Reading a nanobody interface with a Gfo/Idh/MocA family protein

The target, a Gfo/Idh/MocA family protein from Weissella cibaria, possibly just one domain of it: MSLNWGIIGTGTIANEMAASLLAHQQPAMAVTARDQAKLTAFAEQYQIPKTYETVADLFADETIDAVYIATPHNTHFDFIKQALAHHKHVLAEKAITVSNEEYTIVRKLAQDAGLVLLEAMTPVHMPLFKRLRELINQGSLGQIKVINTTFGSHKPYDPKNRFLNLI

The starting nanobody: QVQLQESGGGLVQAGGSLRLSCTYSGQILRIYRLGWFRQAPGKERETVATILRLIDETQYADAVKGRFTISRDNAKDTVYLEMNSLKPEDTAVYYCASRIPQRGSPEFNNWGQGTQVTVSS

The two are predicted to dock like this:
Amino acid sequence: MSLNWGIIGTGTIANEMAASLLAHQQPAMAVTARDQAKLTAFAEQYQIPKTYETVADLFADETIDAVYIATPHNTHFDFIKQALAHHKHVLAEKAITVSNEEYTIVRKLAQDAGLVLLEAMTPVHMPLFKRLRELINQGSLGQIKVINTTFGSHKPYDPKNRFLNLI
Amino acid sequence: QVQLQESGGGLVQAGGSLRLSCTYSGQILRIYRLGWFRQAPGKERETVATILRLIDETQYADAVKGRFTISRDNAKDTVYLEMNSLKPEDTAVYYCASRIPQRGSPEFNNWGQGTQVTVSS
């Protein structure tokens, strides 16, 4: 079963993720970014069928299952909170939040919503994307999951909600 | 399986106020959106207001904007409708409802029994 992804951001890291998704025959479903001037070209380049003027419009799209957040880290807390509140799984680039307080809040939101919240700790995006899909497919929904992507990480389905690579 | 119980309906004079409450239980972690709906005699059920369970993102029908406020208290698993400046046309059975998200299905899928609100002129 495929997931419908929304991408938030069109910077270098977002380009790498979008290119990887396309190369694996799994292009993202939607994209939005602050730089609206580049948005249409980004979507065409990576065969993304939908563009949105705002993150709120992307989050309101119920066909989107998960979001990849690749914007400056000071935006992460707000975007993660909104995504979780709209029942989206989240993959966010490091650093997931700017403070431990913000991290505690989004961790609880993900737990309460039964959603997966992952932090991308390395530049290897397809393993993280594939791992999120595996967690969803294995029925691990409804538990906070943290995946350490350093070497030696395997198939961690750690039901403990405290193993996060944040702060 | 979400269970919903409304309370707070009754008879009120035009220009008056009421507060409806709806307590929810069961699979509450799966609730994405909560809402209040109403149905007047001989009319179709209509949306009054909705709110996300986790954040204060709300929507209101045009007929109630500025007069009604939806809110929630997640510590009490309760959603409220504060109704002010009530008019006779607000007379209806008010229903609390929840939506558990399903891909491609925006419908509210769990409903309360309803509570009567009657606004006399």

Residues are numbered sequentially along each chain, without an antibody numbering scheme. The target site combines helical residues, including Ala85, His86, Leu109 and Asp112, with loop residues, including Glu62, Asp65 and His87. It offers both surfaces to pack against and negative charges to pair with.

Every structure and binding verdict here is computed, and none is measured. Each round makes a substitution in the binder and compares it with the reference, the best design up to that point.

1. Ile55, in the binder's CDR2, rests against the target's Ala85. Is predicted binding gained or reduced with p.Ile55Asn? Reduced, and sharply. The variant cannot be placed on the target with confidence. A polar amide may be a poor neighbor for alanine's methyl group, which offers it no hydrogen bond.

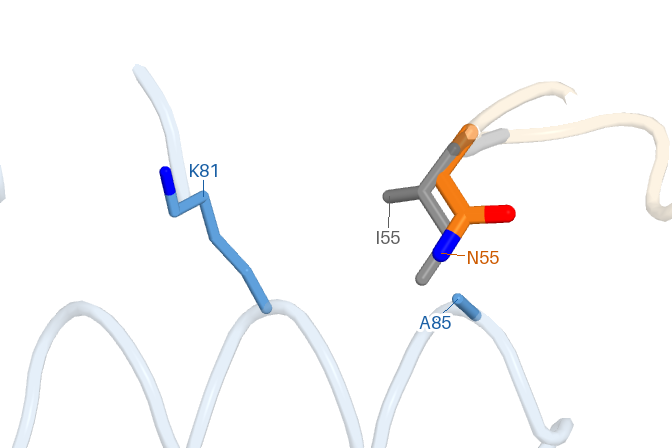
The binder's p.Ile55Asn beside target Lys81 and Ala85, with the old side chain gray, the new one orange and target residues blue. Only one of the repeated predictions is pictured each time, with dashes for its possible hydrogen bonds; the text follows the consensus of the predictions, so the two can differ.

2. Arg103, in CDR3, forms a salt bridge with the target's Asp65. Gain, loss or no change from p.Arg103Tyr? A predicted loss, with no dependable binding pose. Tyrosine is large but neutral, so the likely cost is the missing charge pair.

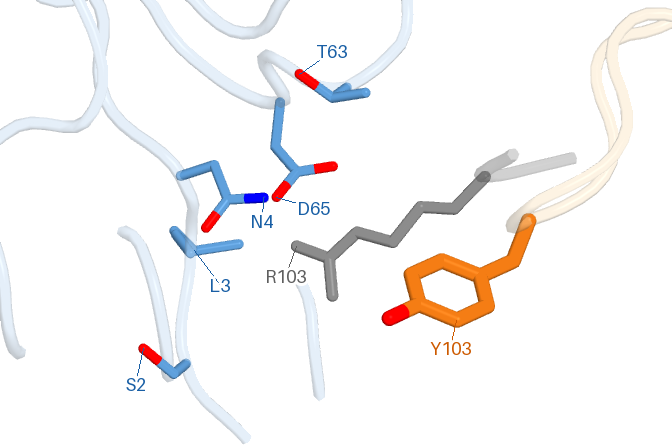
The p.Arg103Tyr substitution with target Ser2, Asn4, Thr63 and Asp65.

3. We return to Ile55, still lying against the target's Ala85. Is the p.Ile55Ser variant predicted to bind worse than the reference? No, far better, and it becomes the reference. Serine only grazes Ala85, but the binder's Tyr32 now packs against Glu62 and hydrogen-bonds to His86, while its Leu54 reaches Ala113. The salt bridge from binder Arg33 to Glu62 disappears. Since asparagine is also polar, serine's small size is the likelier advantage, perhaps letting the loops settle differently.

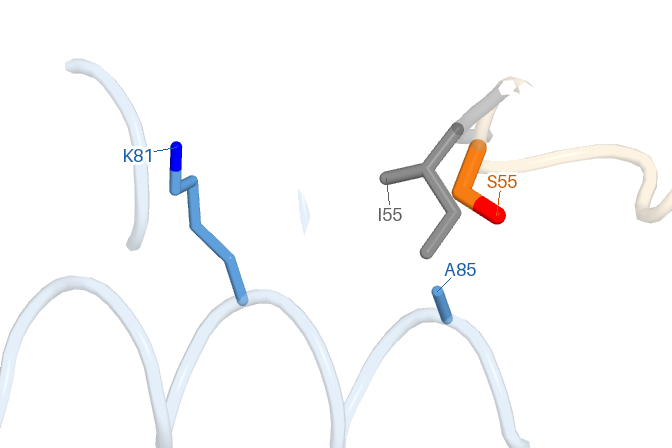
The p.Ile55Ser substitution near target Lys81 and Ala85.

4. Leu29, in CDR1, leans on the target's Asp112. Is modelled binding gained or reduced with p.Leu29Pro? Greatly reduced. Proline merely brushes Asp112 and Ala113, and the binder's Gln102 loses its backbone hydrogen bond to Glu62. The rigid ring may bend CDR1 in a way that shifts the wider interface.

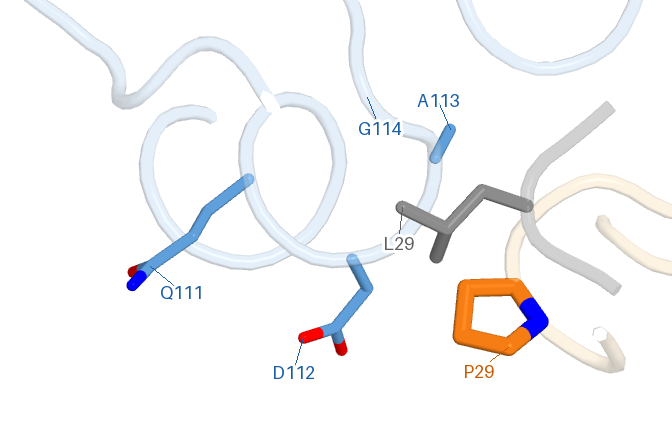
The p.Leu29Pro substitution facing target Gln111, Asp112, Ala113 and Gly114.

5. Arg99, in CDR3, pairs its charge with the target's Glu62. Gain, loss or no change from p.Arg99Tyr? A large predicted loss, and the docking becomes uncertain. With Arg33 no longer bridging to Glu62, this arginine is probably an anchor that a neutral ring cannot replace.

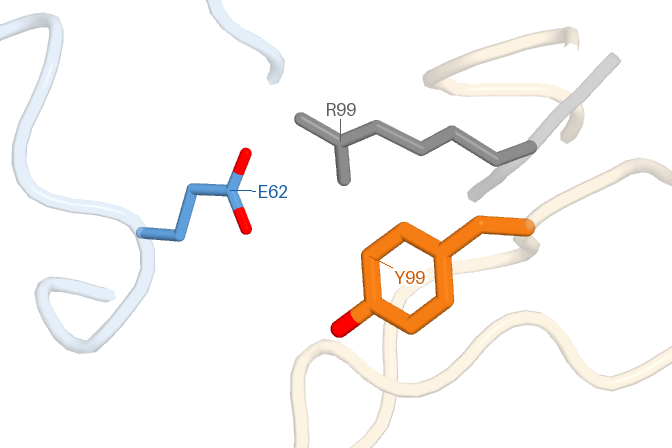
The p.Arg99Tyr substitution next to target Glu62.

6. Gln102, also in CDR3, hydrogen-bonds to the target's Glu62 through its backbone. Is p.Gln102Leu expected to bind worse than the reference? Yes, much worse, and no reliable complex emerges. Leucine has the same backbone atoms, so the contact alone does not explain this. A hydrophobic side chain might favor a different loop shape.

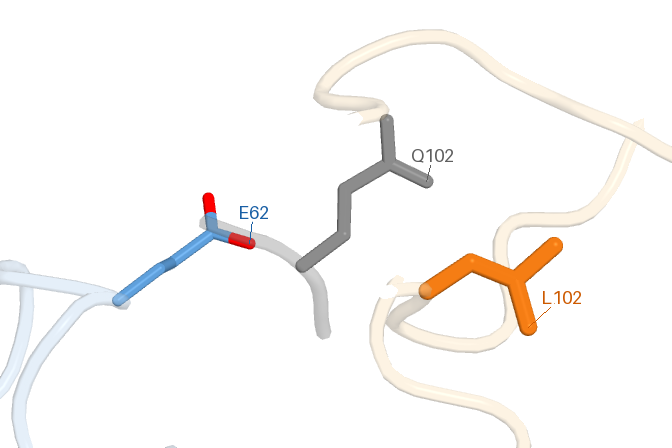
The p.Gln102Leu variant laid onto the earlier design's pose, with target Glu62.

7. Consider Arg103 again, with its salt bridge to the target's Asp65. Is predicted binding gained or reduced with p.Arg103His? Heavily reduced, leaving the binder's position in doubt. Histidine is shorter than arginine and mostly uncharged at neutral pH, so, like tyrosine, it probably cannot satisfy the aspartate.

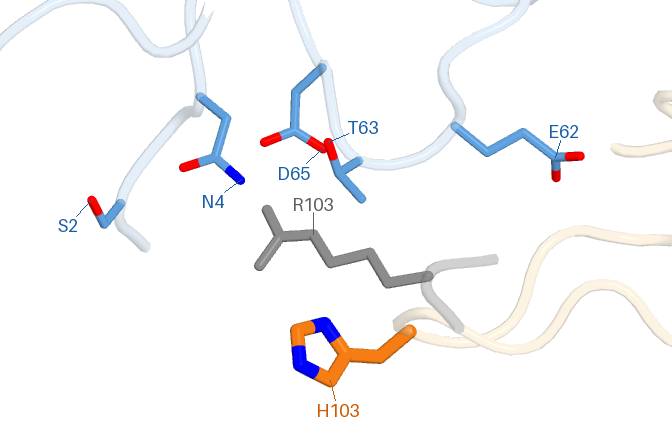
The p.Arg103His variant superimposed on the earlier design's pose, with target Ser2, Glu62, Thr63 and Asp65.

8. Leu52, in CDR2, packs against the target's Ala85 and His86. Gain, loss or no change from p.Leu52Gly? A steep computed loss, without a trustworthy pose. Glycine removes the side chain and loosens the backbone, which plausibly leaves this helical patch uncovered and CDR2 less well held.

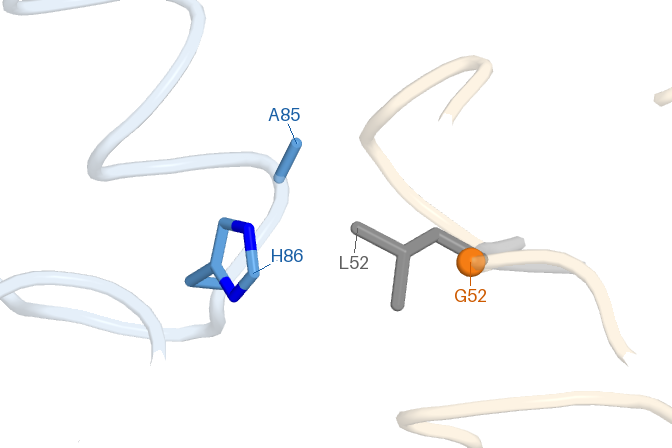
The p.Leu52Gly variant laid onto the earlier design's pose, with target Ala85 and His86.

9. Leu29 still sits against the target's Asp112. Is the p.Leu29Ile isomer predicted to bind worse than the reference? Yes, far worse. Isoleucine packs on Asp112, Ala113 and Gly114, and binder Arg103 picks up the target's Met1, yet Gln102 again loses its bond to Glu62. Touching more of the target is evidently not enough. Isoleucine branches close to the backbone and, like proline, may restrict the loop.

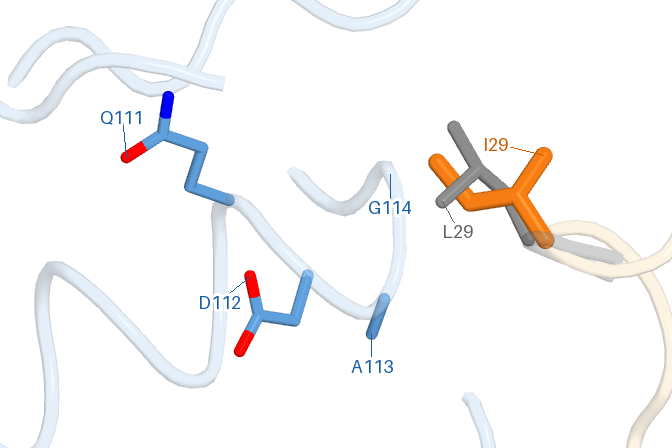
The p.Leu29Ile substitution beside target Asp112, Ala113 and Gly114.

10. Tyr32, in CDR1, lies against the target's Glu62, His86 and His87 and hydrogen-bonds to His86. Is modelled binding gained or reduced with p.Tyr32Phe? Severely reduced, and the complex no longer comes together convincingly. Only the hydroxyl is removed, which suggests that the ring needs its polar tip in these surroundings.

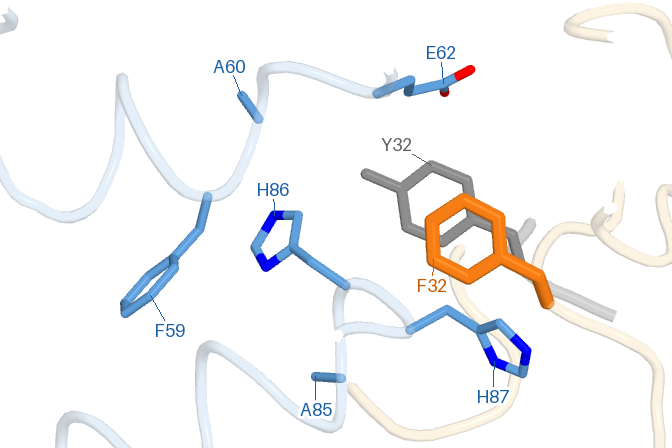
The p.Tyr32Phe substitution among target Phe59, Glu62, His86 and His87.

11. Take Leu29 and its packing on the target's Asp112. Gain, loss or no change from p.Leu29Ser? A predicted gain, so this substitution joins Ser55 in the reference. Serine makes only glancing contact with His87, Asp112 and Ala113, so direct contacts hardly account for the result. A small polar residue may sit more easily beside the aspartate while sparing the loop the constraints of proline or isoleucine.

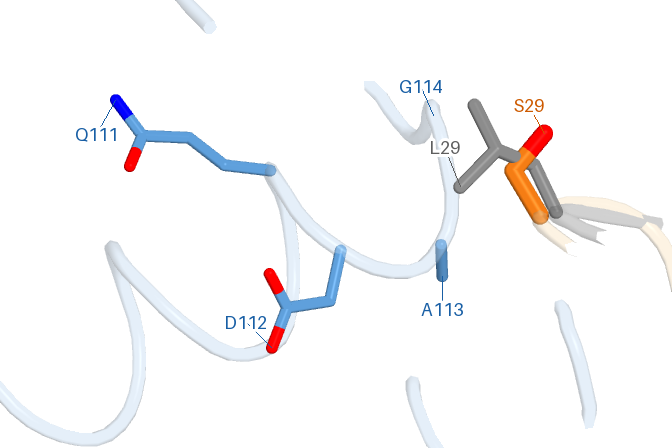
The p.Leu29Ser substitution with target Gln111, Asp112, Ala113 and Gly114.

12. Tyr32 keeps its packing on the target's Glu62, His86 and His87 and its hydrogen bond to His86. Is p.Tyr32Glu expected to bind worse than the reference? Yes, by a wide margin. Glutamate still packs on the histidines, but it drops the hydrogen bond and brings a negative charge close to Glu62. In CDR3, a backbone bond from Gly104 to Glu62 replaces that from Gln102. Repulsion probably contributes, and the lost bond to His86 is a plausible cause shared with phenylalanine.

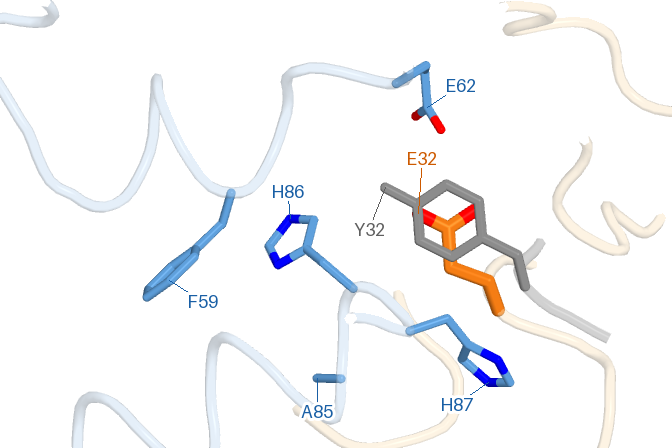
The p.Tyr32Glu substitution near target Glu62, His86 and His87.

13. In the current reference, Arg103 bridges to the target's Asp65 and also hydrogen-bonds to the backbone of Ser2. Is predicted binding gained or reduced with p.Arg103Asn? Much reduced, with no credible placement. Asparagine can donate hydrogen bonds but is short and neutral. Alongside tyrosine and histidine, it points to a need for arginine's charge and reach.

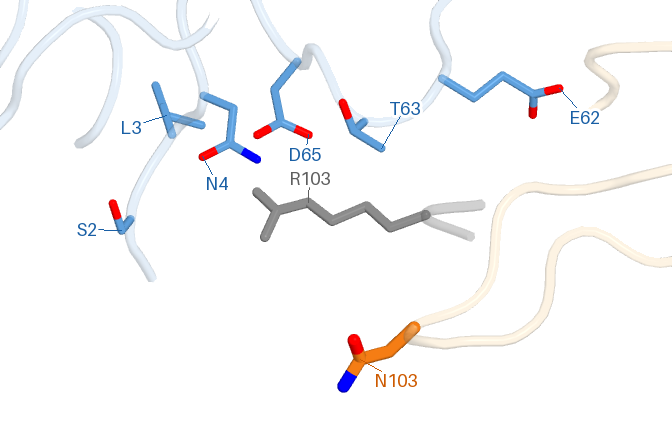
The p.Arg103Asn variant superimposed on the earlier design's pose, with target Ser2, Asn4, Thr63 and Asp65.

14. Pro101, in CDR3, rests on the target's His87. Gain, loss or no change from p.Pro101Arg? A computed gain, and the variant becomes the reference. Arginine packs on Glu62 and His87, forms a salt bridge with Asp65, and hydrogen-bonds to the backbones of Glu62, Ile64 and His87. Binder Arg103 also comes to lie against Thr63. This network apparently outweighs both the nearby positive charge of the target's Lys88 and the loss of Gln102's bond to Glu62.

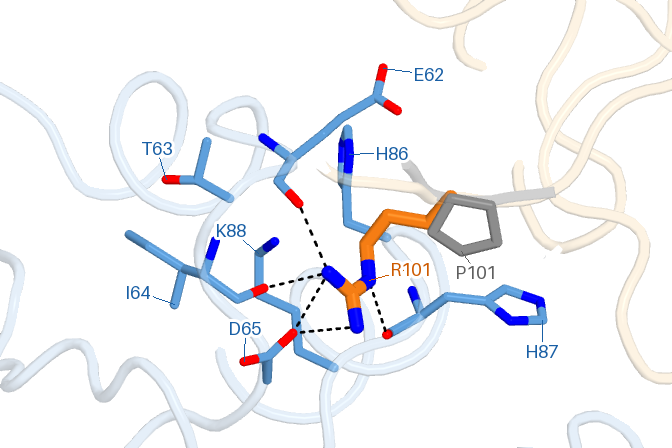
The p.Pro101Arg substitution, with the old binder laid onto the new pose, among target Glu62, Ile64, Asp65, His87 and Lys88.

15. Arg33, in CDR1, now only skims the target's Glu62 and His86. Is the p.Arg33Lys variant predicted to bind worse than the reference? No, they are comparable, and the reference keeps its arginine. Lysine just grazes Glu62. Exchanging positive side chains probably matters little where neither is firmly engaged.

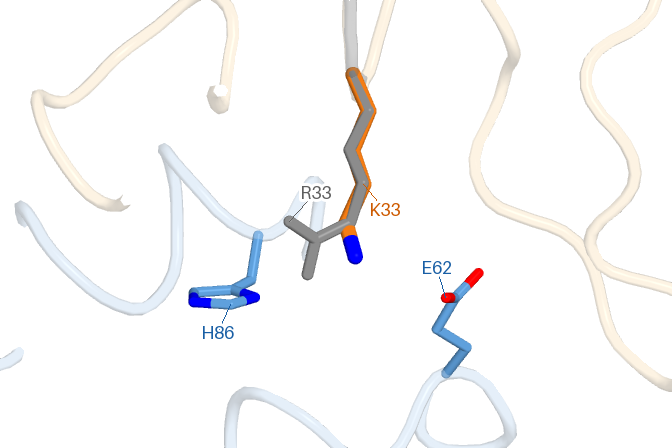
The p.Arg33Lys substitution beside target Glu62 and His86.

The best design overall comes from round 14 and carries p.Leu29Ser/p.Ile55Ser/p.Pro101Arg. It is predicted to bind far better than the starting nanobody, with a confidently modelled interface.

Its sequence: QVQLQESGGGLVQAGGSLRLSCTYSGQISRIYRLGWFRQAPGKERETVATILRLSDETQYADAVKGRFTISRDNAKDTVYLEMNSLKPEDTAVYYCASRIRQRGSPEFNNWGQGTQVTVSS

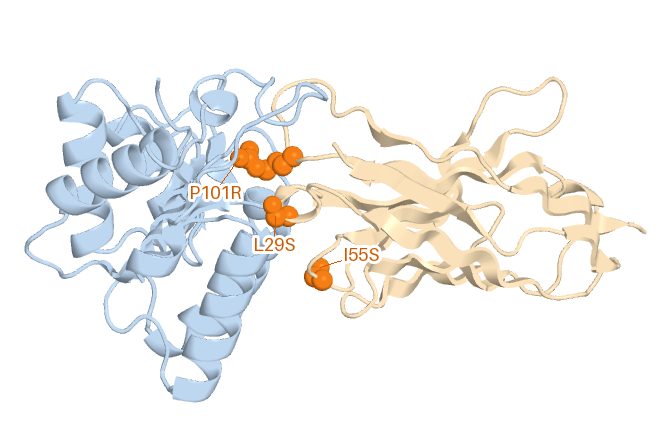
The whole final complex, with the target pale blue, the binder pale orange and side chains that differ from the start as orange spheres.

What, then, does this target want? At its acidic loop, the predictions favor long, positive side chains in CDR3: Arg99 for the target's Glu62, and Arg101 and Arg103 for Asp65 and nearby backbone oxygens. At the target's His86, they favor binder Tyr32 with its hydroxyl intact, and Leu52 covering that histidine and Ala85. The binder's Ile31, Arg53, Leu54 and Glu57 complete the modelled interface, though no round tests them. Ile31 bonds through its backbone to His87, Arg53 to the backbone of Asp112 and Glu57 to His86, while Leu54 packs on Ala85, Leu109 and Ala113.

At binder positions 29 and 55 the predictions favor small, lightly touching serines, and position 33 accepts arginine or lysine. They argue against neutral residues at 99 or 103, phenylalanine or a negative charge at 32, glycine at 52, proline or isoleucine at 29, asparagine at 55 and leucine at 102.